Scientist: The target is phosphoribosyl-ATP pyrophosphatase from Pseudomonadota.

Target sequence: MSNIDPRGEAVLARIADTLETRRPDRGGDPASSYAARLLAKAPDAFLKKIGEEATELVMAAKDGLPERIVSETADLWFHCLVALTHYNLRPEDVLAELARREGLSGLAEKAARPAD

Starting minibinder: SESEEIDRLIALFKATVNALDANADSGDEAKIDAIIWFGFAVFFTVTAFPNISPDQLDRIRANNQKFVRLLREIAGEKPGEHRRNV

Modelled complex:
């Protein structure tokens, strides 16, 4: 039994690598892979799953059930990763955008200080 | 009242889910999709109210459980498949 990778970035990247192999143009087999089936019916199949998982997360949050909140968040994130894969994007792209926003917050705070 | 508005939205959500159930085998994909997206919109509208009573939340949950089950059936998904099969 192996430990979960303590860096979540590596987990997301590994899932994205697997999803890449499930694309129709990479030989993904809808008969044997759920992700391949979603990608074969893109984009509406995974868009509807994103909506579905979002409703389940809202209910889990309103119910205040920590394990269910984690489970439904993972379900939502997975289908977002499917969407990224279909559009030739990676979870690393999302993390880079979040890092950019984090840096802009710091720059905006510095710009608001009196300079001269 | 806010509570009466929540009750009306719960009834609308229930009616929407029942309409999806009635049309699920129709083969009319555009109509099915429209009902699905309307269901999402009604669900998110009613759950945005801050003062939903426990009884109201129970009814929303029951209707959403049926909605999710129908979505999975229409998609041809086997139980739990979305969590196990990459």
């Amino acid at each position: 039994m192996s430990n979960i990778d303590p860096r979540g970035e590596a987990v997301l990247a590994r899932i994205a690598d697997t999803l890449e192999t499930r694309r129709p143009d990479r030989g993904g087999d809808p008969a044997s892979s759920y992700a391949a089936r979603l990608l074969a019916k893109a984009p509406d199949a995974f868009l509807k799953k994103i909506g579905e998982e979002a409703t389940e997360l809202v209910m889990a949050a309103k119910d205040g059930l920590p394990e269910r909140i984690v489970s439904e968040t993972a379900d939502l994130w997975f289908h977002c990763l499917v969407a990224l894969t279909h559009y030739n994007l990676r979870p690393e792209d999302v993390l880079a955008e979040l890092a950019r926003r984090e840096g802009l917050s710091g720059l905006a705070e510095k710009a608001a200080r009196p300079a001269d | 009242s806010e509570s009466e508005e929540i009750d009306r939205l719960i009834a609308l959500f229930k009616a929407t889910v029942n309409a999806l159930d009635a049309n699920a085998d129709s083969g009319d994909e555009a109509k099915i999709d429209a009902i699905i997206w309307f269901g999402f919109a009604v669900f998110f509208t009613v759950t945005a109210f801050p003062n939903i009573s426990p009884d109201q939340l129970d009814r929303i949950r029951a209707n959403n459980q049926k909605f999710v089950r129908l979505l999975r059936e229409i998609a041809g998904e086997k139980p739990g498949e979305h969590r196990r099969n990459v």

Colleague: Every complex here is a computed model, and every binding outcome is predicted from it rather than measured.

Scientist: What does Asn18Asp/His82Tyr do to the starting binder?

Colleague: The modelled interaction gets stronger, so this variant becomes the incumbent, the design we build on and compare against. In the binder's tail loop, His82 rests against target Tyr34. Tyrosine keeps that contact, reaches target Phe78 and hydrogen-bonds to target Asp75, which loses its salt bridge to binder Arg83. Position 18, in helix 1, has no lasting target contact, but either swap could contribute.

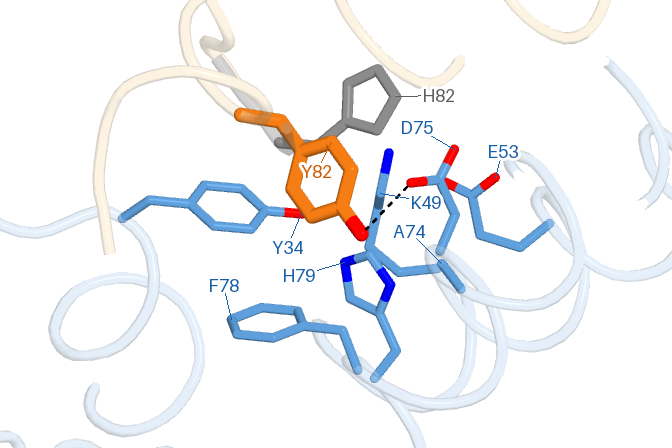
His82Tyr near target Tyr34, Asp75 and Phe78, with the old side chain gray, the new one orange and target residues blue. Only one of the repeated predictions is pictured each time, with dashes for its possible hydrogen bonds; a bond that most other predictions lack is treated as absent in the text.

Scientist: What about Leu71Ala/Ala75Gln?

Colleague: That is expected to hurt, so the incumbent stays. Both swaps lie in binder helix 3. Alanine still touches target Glu52, but binder Val68 loses its contact there, and Gln75 only grazes the target. Binder Arg72 gains a salt bridge to target Glu53, which may not repay the thinner packing.

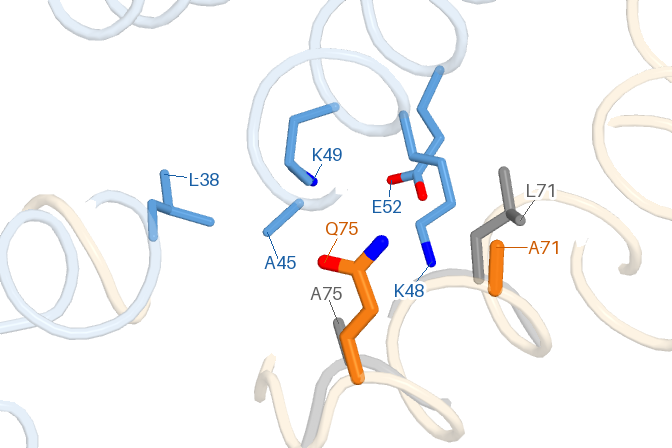
Leu71Ala/Ala75Gln beside target Lys48, Lys49 and Glu52.

Scientist: And Ile36Met/Phe40Ile, in helix 2?

Colleague: It is predicted to destabilize the complex greatly. Methionine preserves the contact with target Lys48. Binder Phe40, however, spans target Lys48, Gly51, Glu52 and Thr55, while isoleucine reaches only Gly51 and Thr55. Glycine leaves a hollow on a helix surface, which a flat ring probably covers better than a short, branched side chain.

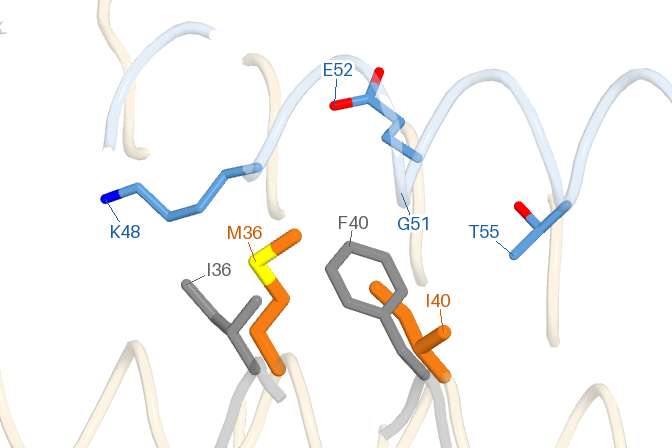
Ile36Met/Phe40Ile with target Lys48, Gly51, Glu52 and Thr55.

Scientist: How does Asn64His/Leu71Met fare?

Colleague: This pair is predicted to stabilize the complex, and both helix 3 swaps carry forward. Histidine retains asparagine's hydrogen bond to target Thr55 and also lies against Thr55, Glu56 and Met59. Its ring plausibly adds packing without sacrificing polar chemistry. Met71 meets target Glu52 as leucine does. Elsewhere, binder Asp33 settles against target Lys48, while binder Leu57 leaves target Met59.

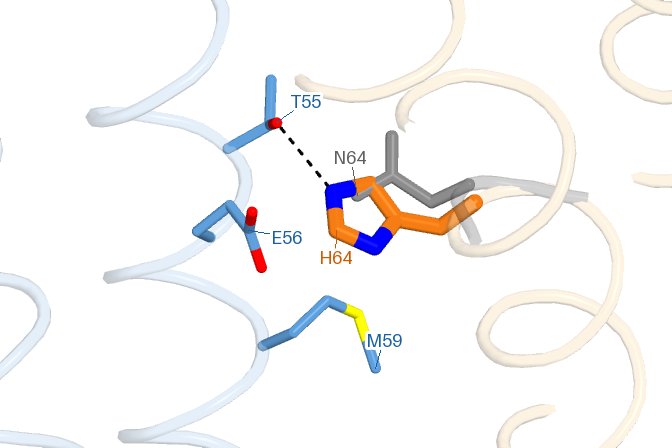
Asn64His beside target Thr55, Glu56 and Met59.

Scientist: What happens with Phe44Ala/Phe49Tyr?

Colleague: The modelled interaction gets much weaker. From binder helix 2, Phe44 covers target Ala54, Thr55 and Val58, whereas alanine holds no consistent contact. Loop position 49 only brushes target Lys62 with either ring. Uncovering that largely nonpolar patch is the likelier cause.

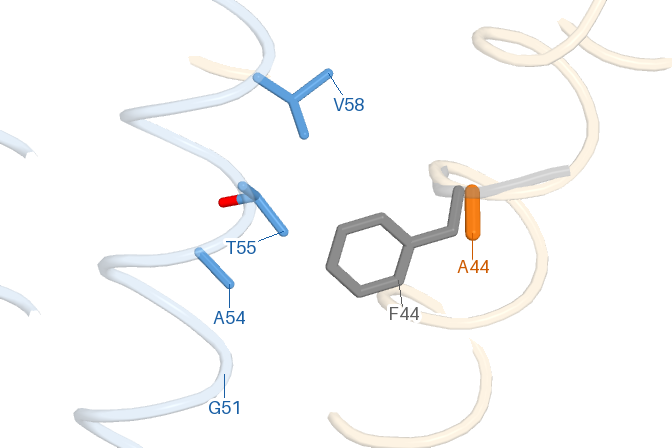
Phe44Ala facing target Ala54, Thr55 and Val58.

Scientist: And Phe44Met/Arg72Leu?

Colleague: Expect it to hurt badly. The model cannot place this variant reliably, so its new contacts are unknown. The swaps remove the ring over target Ala54, Thr55 and Val58, along with the helix 3 charge that pairs with target Glu52 and Glu56. Either loss could matter.

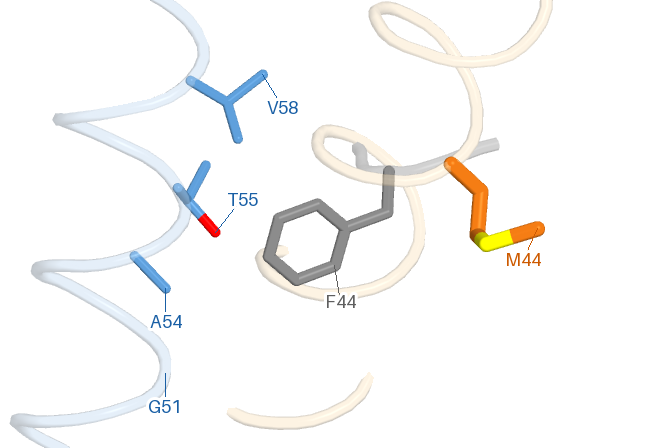
Phe44Met with target Ala54, Thr55 and Val58.

Scientist: What does Val68Ile/Val86Phe do?

Colleague: The modelled interaction is essentially unchanged, and neither swap is kept. In helix 3, isoleucine touches target Glu52 and Glu56 just as valine does. At the binder's tip, phenylalanine adds target Ile15 and Thr18 to an existing Phe78 contact and retains the backbone hydrogen bonds. The contacts don't explain why this brings no gain.

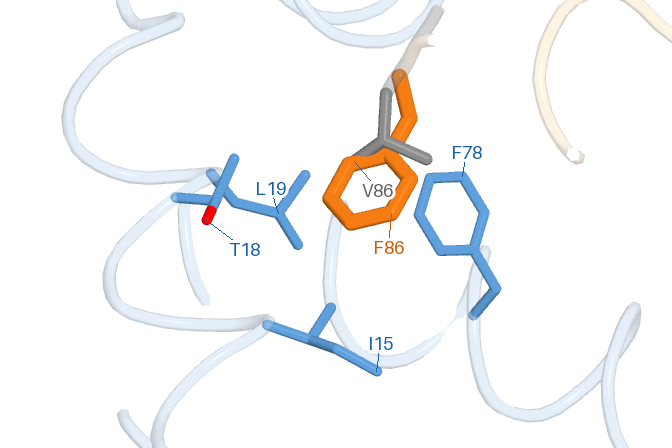
Val86Phe near target Ile15, Thr18 and Phe78.

Scientist: How about Phe40Trp/Leu57Phe?

Colleague: The prediction is a strongly destabilized complex. Tryptophan keeps target Lys48 and Gly51 but loses Glu52 and Thr55, and neighboring binder Trp37 comes away from target Leu47 and Lys48. The larger ring may keep helix 2 from seating properly. In helix 3, Phe57 extends from target Lys62 to Met59 and Asp63, without rescuing the variant.

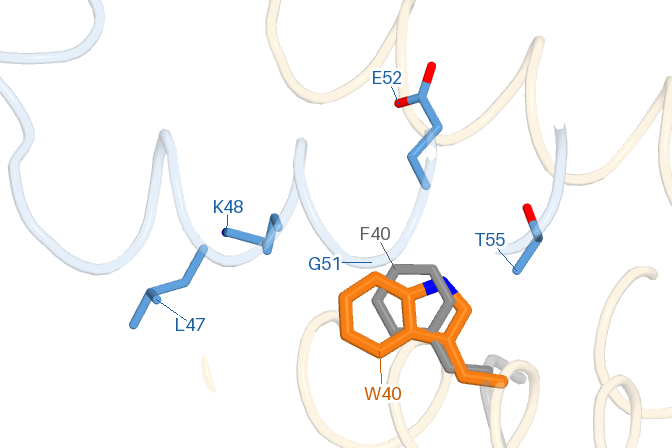
Phe40Trp among target Leu47, Lys48, Gly51, Glu52 and Thr55.

Scientist: What comes of Phe38Lys/Tyr82His?

Colleague: It is expected to help, and becomes the incumbent. The restored histidine gives up target Phe78 but keeps Tyr34 and the Asp75 hydrogen bond. Binder Arg83 gains a salt bridge to target Glu72, and binder Glu81 meets target Tyr34. Position 38, in helix 2, has no stable target contact, and lysine may suit it if it faces solvent. The swaps' effects can't be separated, but the Asp75 bond evidently doesn't require tyrosine.

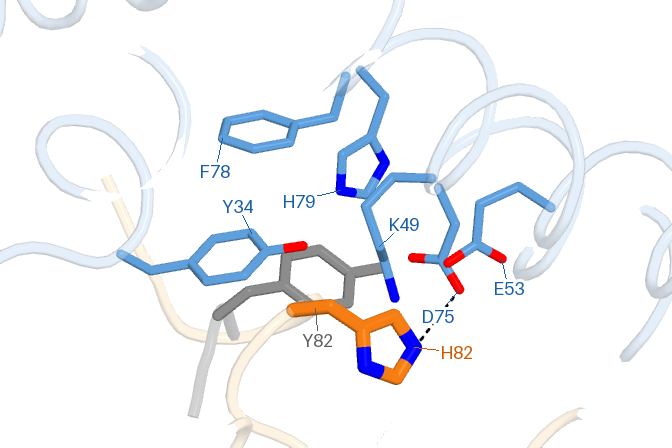
Tyr82His near target Tyr34, Asp75 and Phe78.

Scientist: And Asp33Gln/Phe43Glu?

Colleague: The modelled interaction becomes far weaker. Both positions are in helix 2. Glutamine forfeits the salt bridge to target Lys48, although it also removes a negative charge near target Asp44. Phe43 covers target Thr55, Val58 and Met59, while glutamate keeps only Thr55, probably because a carboxylate suits those hydrophobic neighbors poorly. Binder His64 also loses its hydrogen bond.

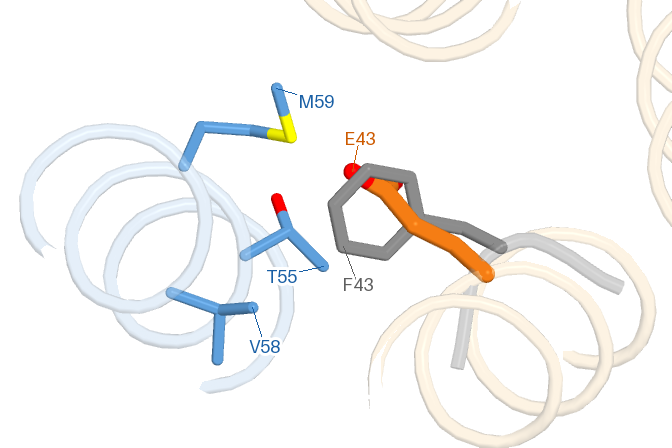
Phe43Glu facing target Thr55, Val58 and Met59.

Scientist: What about Phe43Tyr/Arg72Lys?

Colleague: That variant is predicted to destabilize the complex. Tyrosine preserves the ring's contacts and adds a hydrogen bond to the backbone of target Thr55. Lysine pairs with target Glu52 but misses Glu56, suggesting that arginine's broader charged group bridges them better. Burying tyrosine's hydroxyl could carry a cost too.

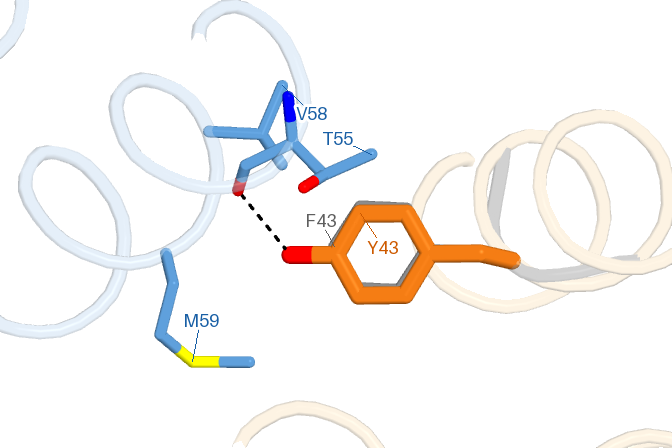
Phe43Tyr beside target Thr55, Val58 and Met59.

Scientist: How does Asp55Glu/Gln65Lys compare?

Colleague: It is expected to make no real difference, so the incumbent stands. Neither helix 3 position engages the target consistently, before or after, which fits the neutral outcome.

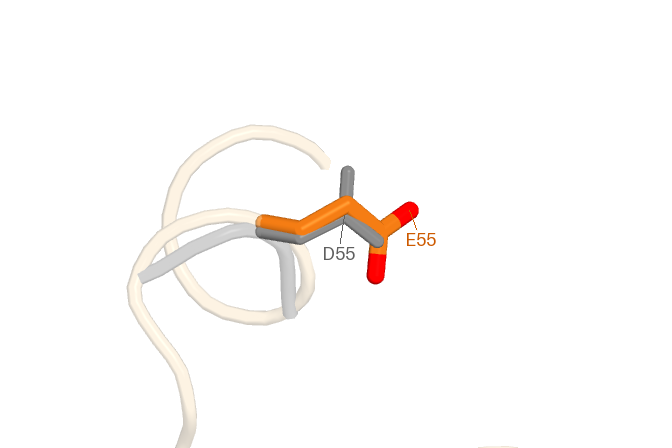
Asp55Glu on the binder, with no target residue close enough to draw.

Scientist: And Val68Ile/Val86Leu?

Colleague: Predicted stability stays about level, and the swaps are left behind. Ile68 again matches valine's contacts. Leu86 keeps target Thr18 and adds Phe78, plus a backbone hydrogen bond to target Ser33. Perhaps a chain end is too mobile for extra contacts to count for much.

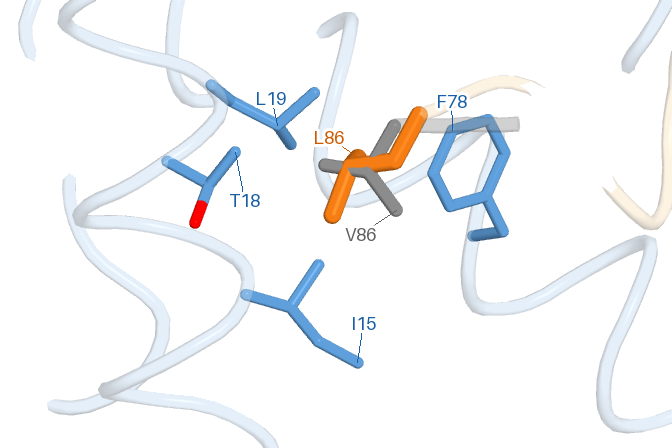
Val86Leu near target Thr18 and Phe78.

Scientist: What is the outcome for Asp33Trp/Ile52Gln?

Colleague: It is expected to hurt a great deal. Tryptophan lies against target Asp44 and Lys48 but cannot form aspartate's salt bridge, and binder Trp37 and Phe40 both lose hold of that lysine. Loop residue Gln52 gains a hydrogen bond to target Lys62, apparently too little to offset the disruption.

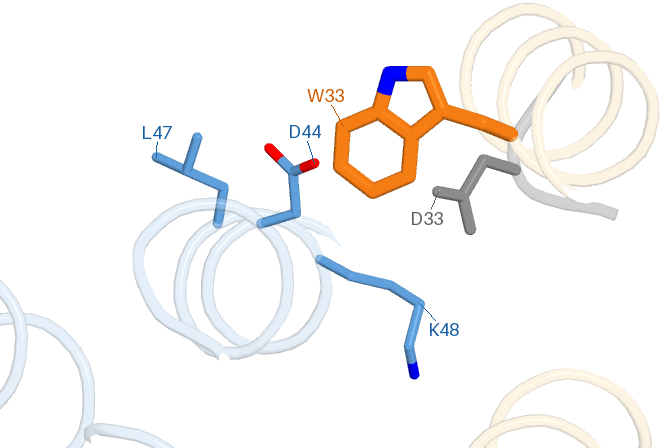
Asp33Trp with target Asp44, Leu47 and Lys48.

Scientist: How about Phe44Ile/Met71Arg?

Colleague: The interaction gets much weaker in the model. Isoleucine only skims target Thr55 and Val58, so being hydrophobic seems insufficient at position 44. Binder Phe40 also loses target Thr55, and binder His64 loses target Met59. Arg71 forms a salt bridge with target Glu52 but brings positive charge close to target Lys49, a possible further penalty.

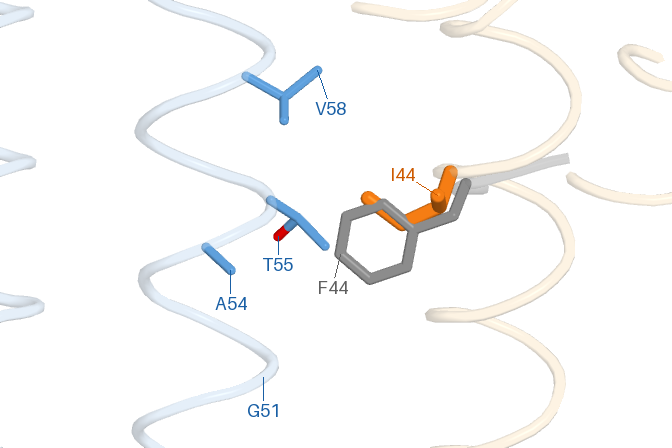
Phe44Ile facing target Ala54, Thr55 and Val58.

Scientist: What does Phe43Asn/Glu77Tyr give?

Colleague: It is predicted to destabilize the complex severely. Like glutamate, asparagine at 43 keeps target Thr55 and abandons Val58 and Met59, so the shared problem may be lost nonpolar coverage. In the tail loop, Tyr77 spreads over target Tyr34, Arg37, Leu38 and Lys49, but gives up glutamate's salt bridge to that lysine.

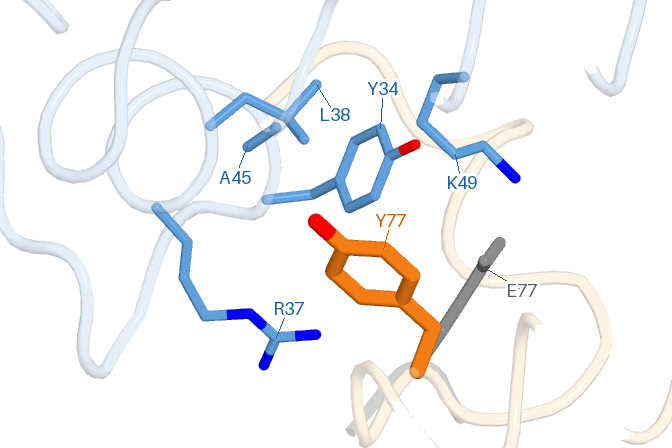
Glu77Tyr among target Tyr34, Arg37, Leu38 and Lys49.

Scientist: And Phe49His/Arg61His?

Colleague: The modelled interaction gets weaker. Position 49 remains at the fringe of target Lys62. In helix 3, His61 still touches target Met59 but replaces the salt bridge to target Asp63 with a hydrogen bond. Mostly uncharged histidine is probably a poorer partner for that carboxylate. Binder His82 also detaches from target Asp75.

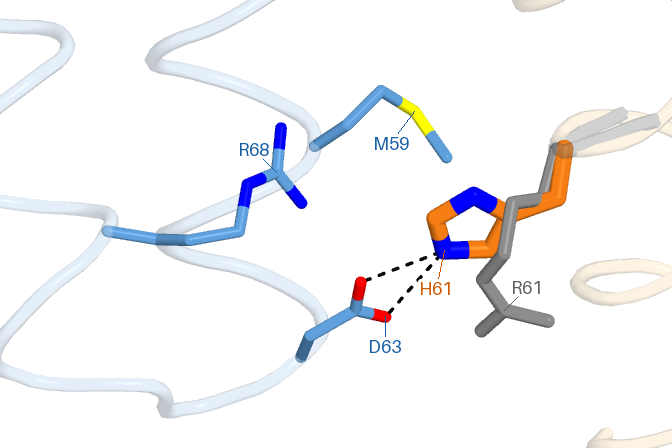
Arg61His beside target Met59 and Asp63.

Scientist: What happens with Thr45Ala/His64Asn?

Colleague: This pair is expected to hurt. Position 45, in helix 2, has no sustained target contact either way. Asparagine keeps the hydrogen bond to target Thr55 but loses histidine's snug fit against Thr55, Glu56 and Met59. That mirrors the earlier variant and supports a role for the ring, though each comparison includes a second swap.

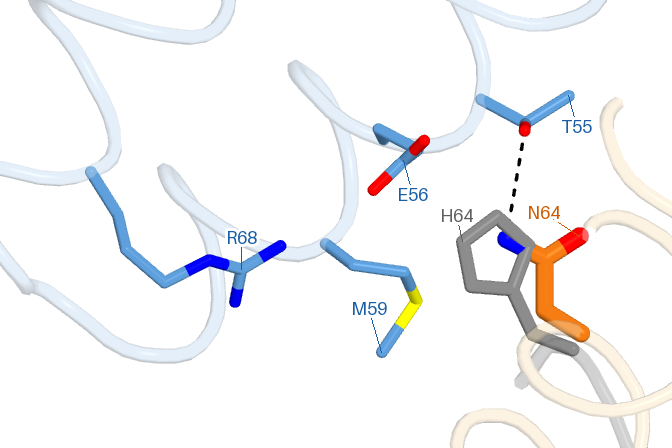
His64Asn with target Thr55, Glu56 and Met59.

Scientist: How does Phe40Arg/Glu77Gln fare?

Colleague: The complex is predicted to be heavily destabilized. Arg40 touches only target Gly51, binder Ile36 and Trp37 lose target Lys48, and Trp37 also leaves target Leu47. A flexible, charged chain seems another poor match for the phenylalanine site. Gln77 meanwhile trades the salt bridge with target Lys49 for a hydrogen bond.

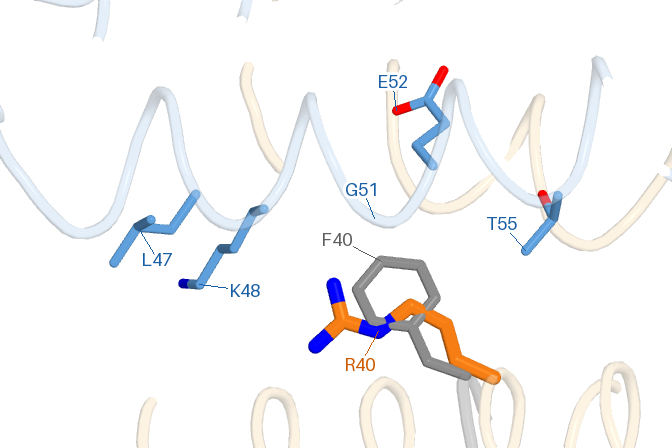
Phe40Arg near target Leu47, Lys48 and Gly51.

Scientist: Which design is best overall?

Colleague: The incumbent carrying Asn18Asp/Phe38Lys/Asn64His/Leu71Met, with position 82 back at histidine. Its modelled interaction is far stronger than the starting design's, and its interface is predicted with confidence.

Final sequence: SESEEIDRLIALFKATVDALDANADSGDEAKIDAIIWKGFAVFFTVTAFPNISPDQLDRIRANHQKFVRLMREIAGEKPGEHRRNV

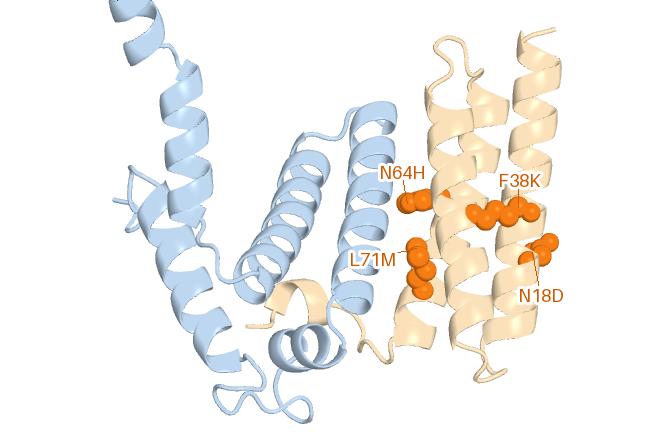
The whole final complex, with the target pale blue, the binder pale orange and side chains that differ from the start as orange spheres.

Scientist: So what does this target want from a binder?

Colleague: The swaps come in pairs, so individual preferences are inferences. The predictions favor phenylalanines at binder positions 40, 43 and 44, covering the target helix from Lys48 to Met59, with binder Ile36 and Trp37 alongside. At 64 they favor histidine, which both packs and hydrogen-bonds, together with methionine at 71.

Around that core they favor complementary charges: binder Asp33 with target Lys48, binder Arg61 with target Asp63, binder Arg72 with target Glu52 and Glu56, and binder Glu77 with target Lys49. At 82, either histidine or tyrosine can hydrogen-bond to target Asp75.

The predictions argue against shrinking, enlarging or charging the central phenylalanines, and against trading those salt bridges for bulk or neutral hydrogen bonds. Larger hydrophobic residues at binder positions 68 and 86 are tolerated together, but bring no predicted gain.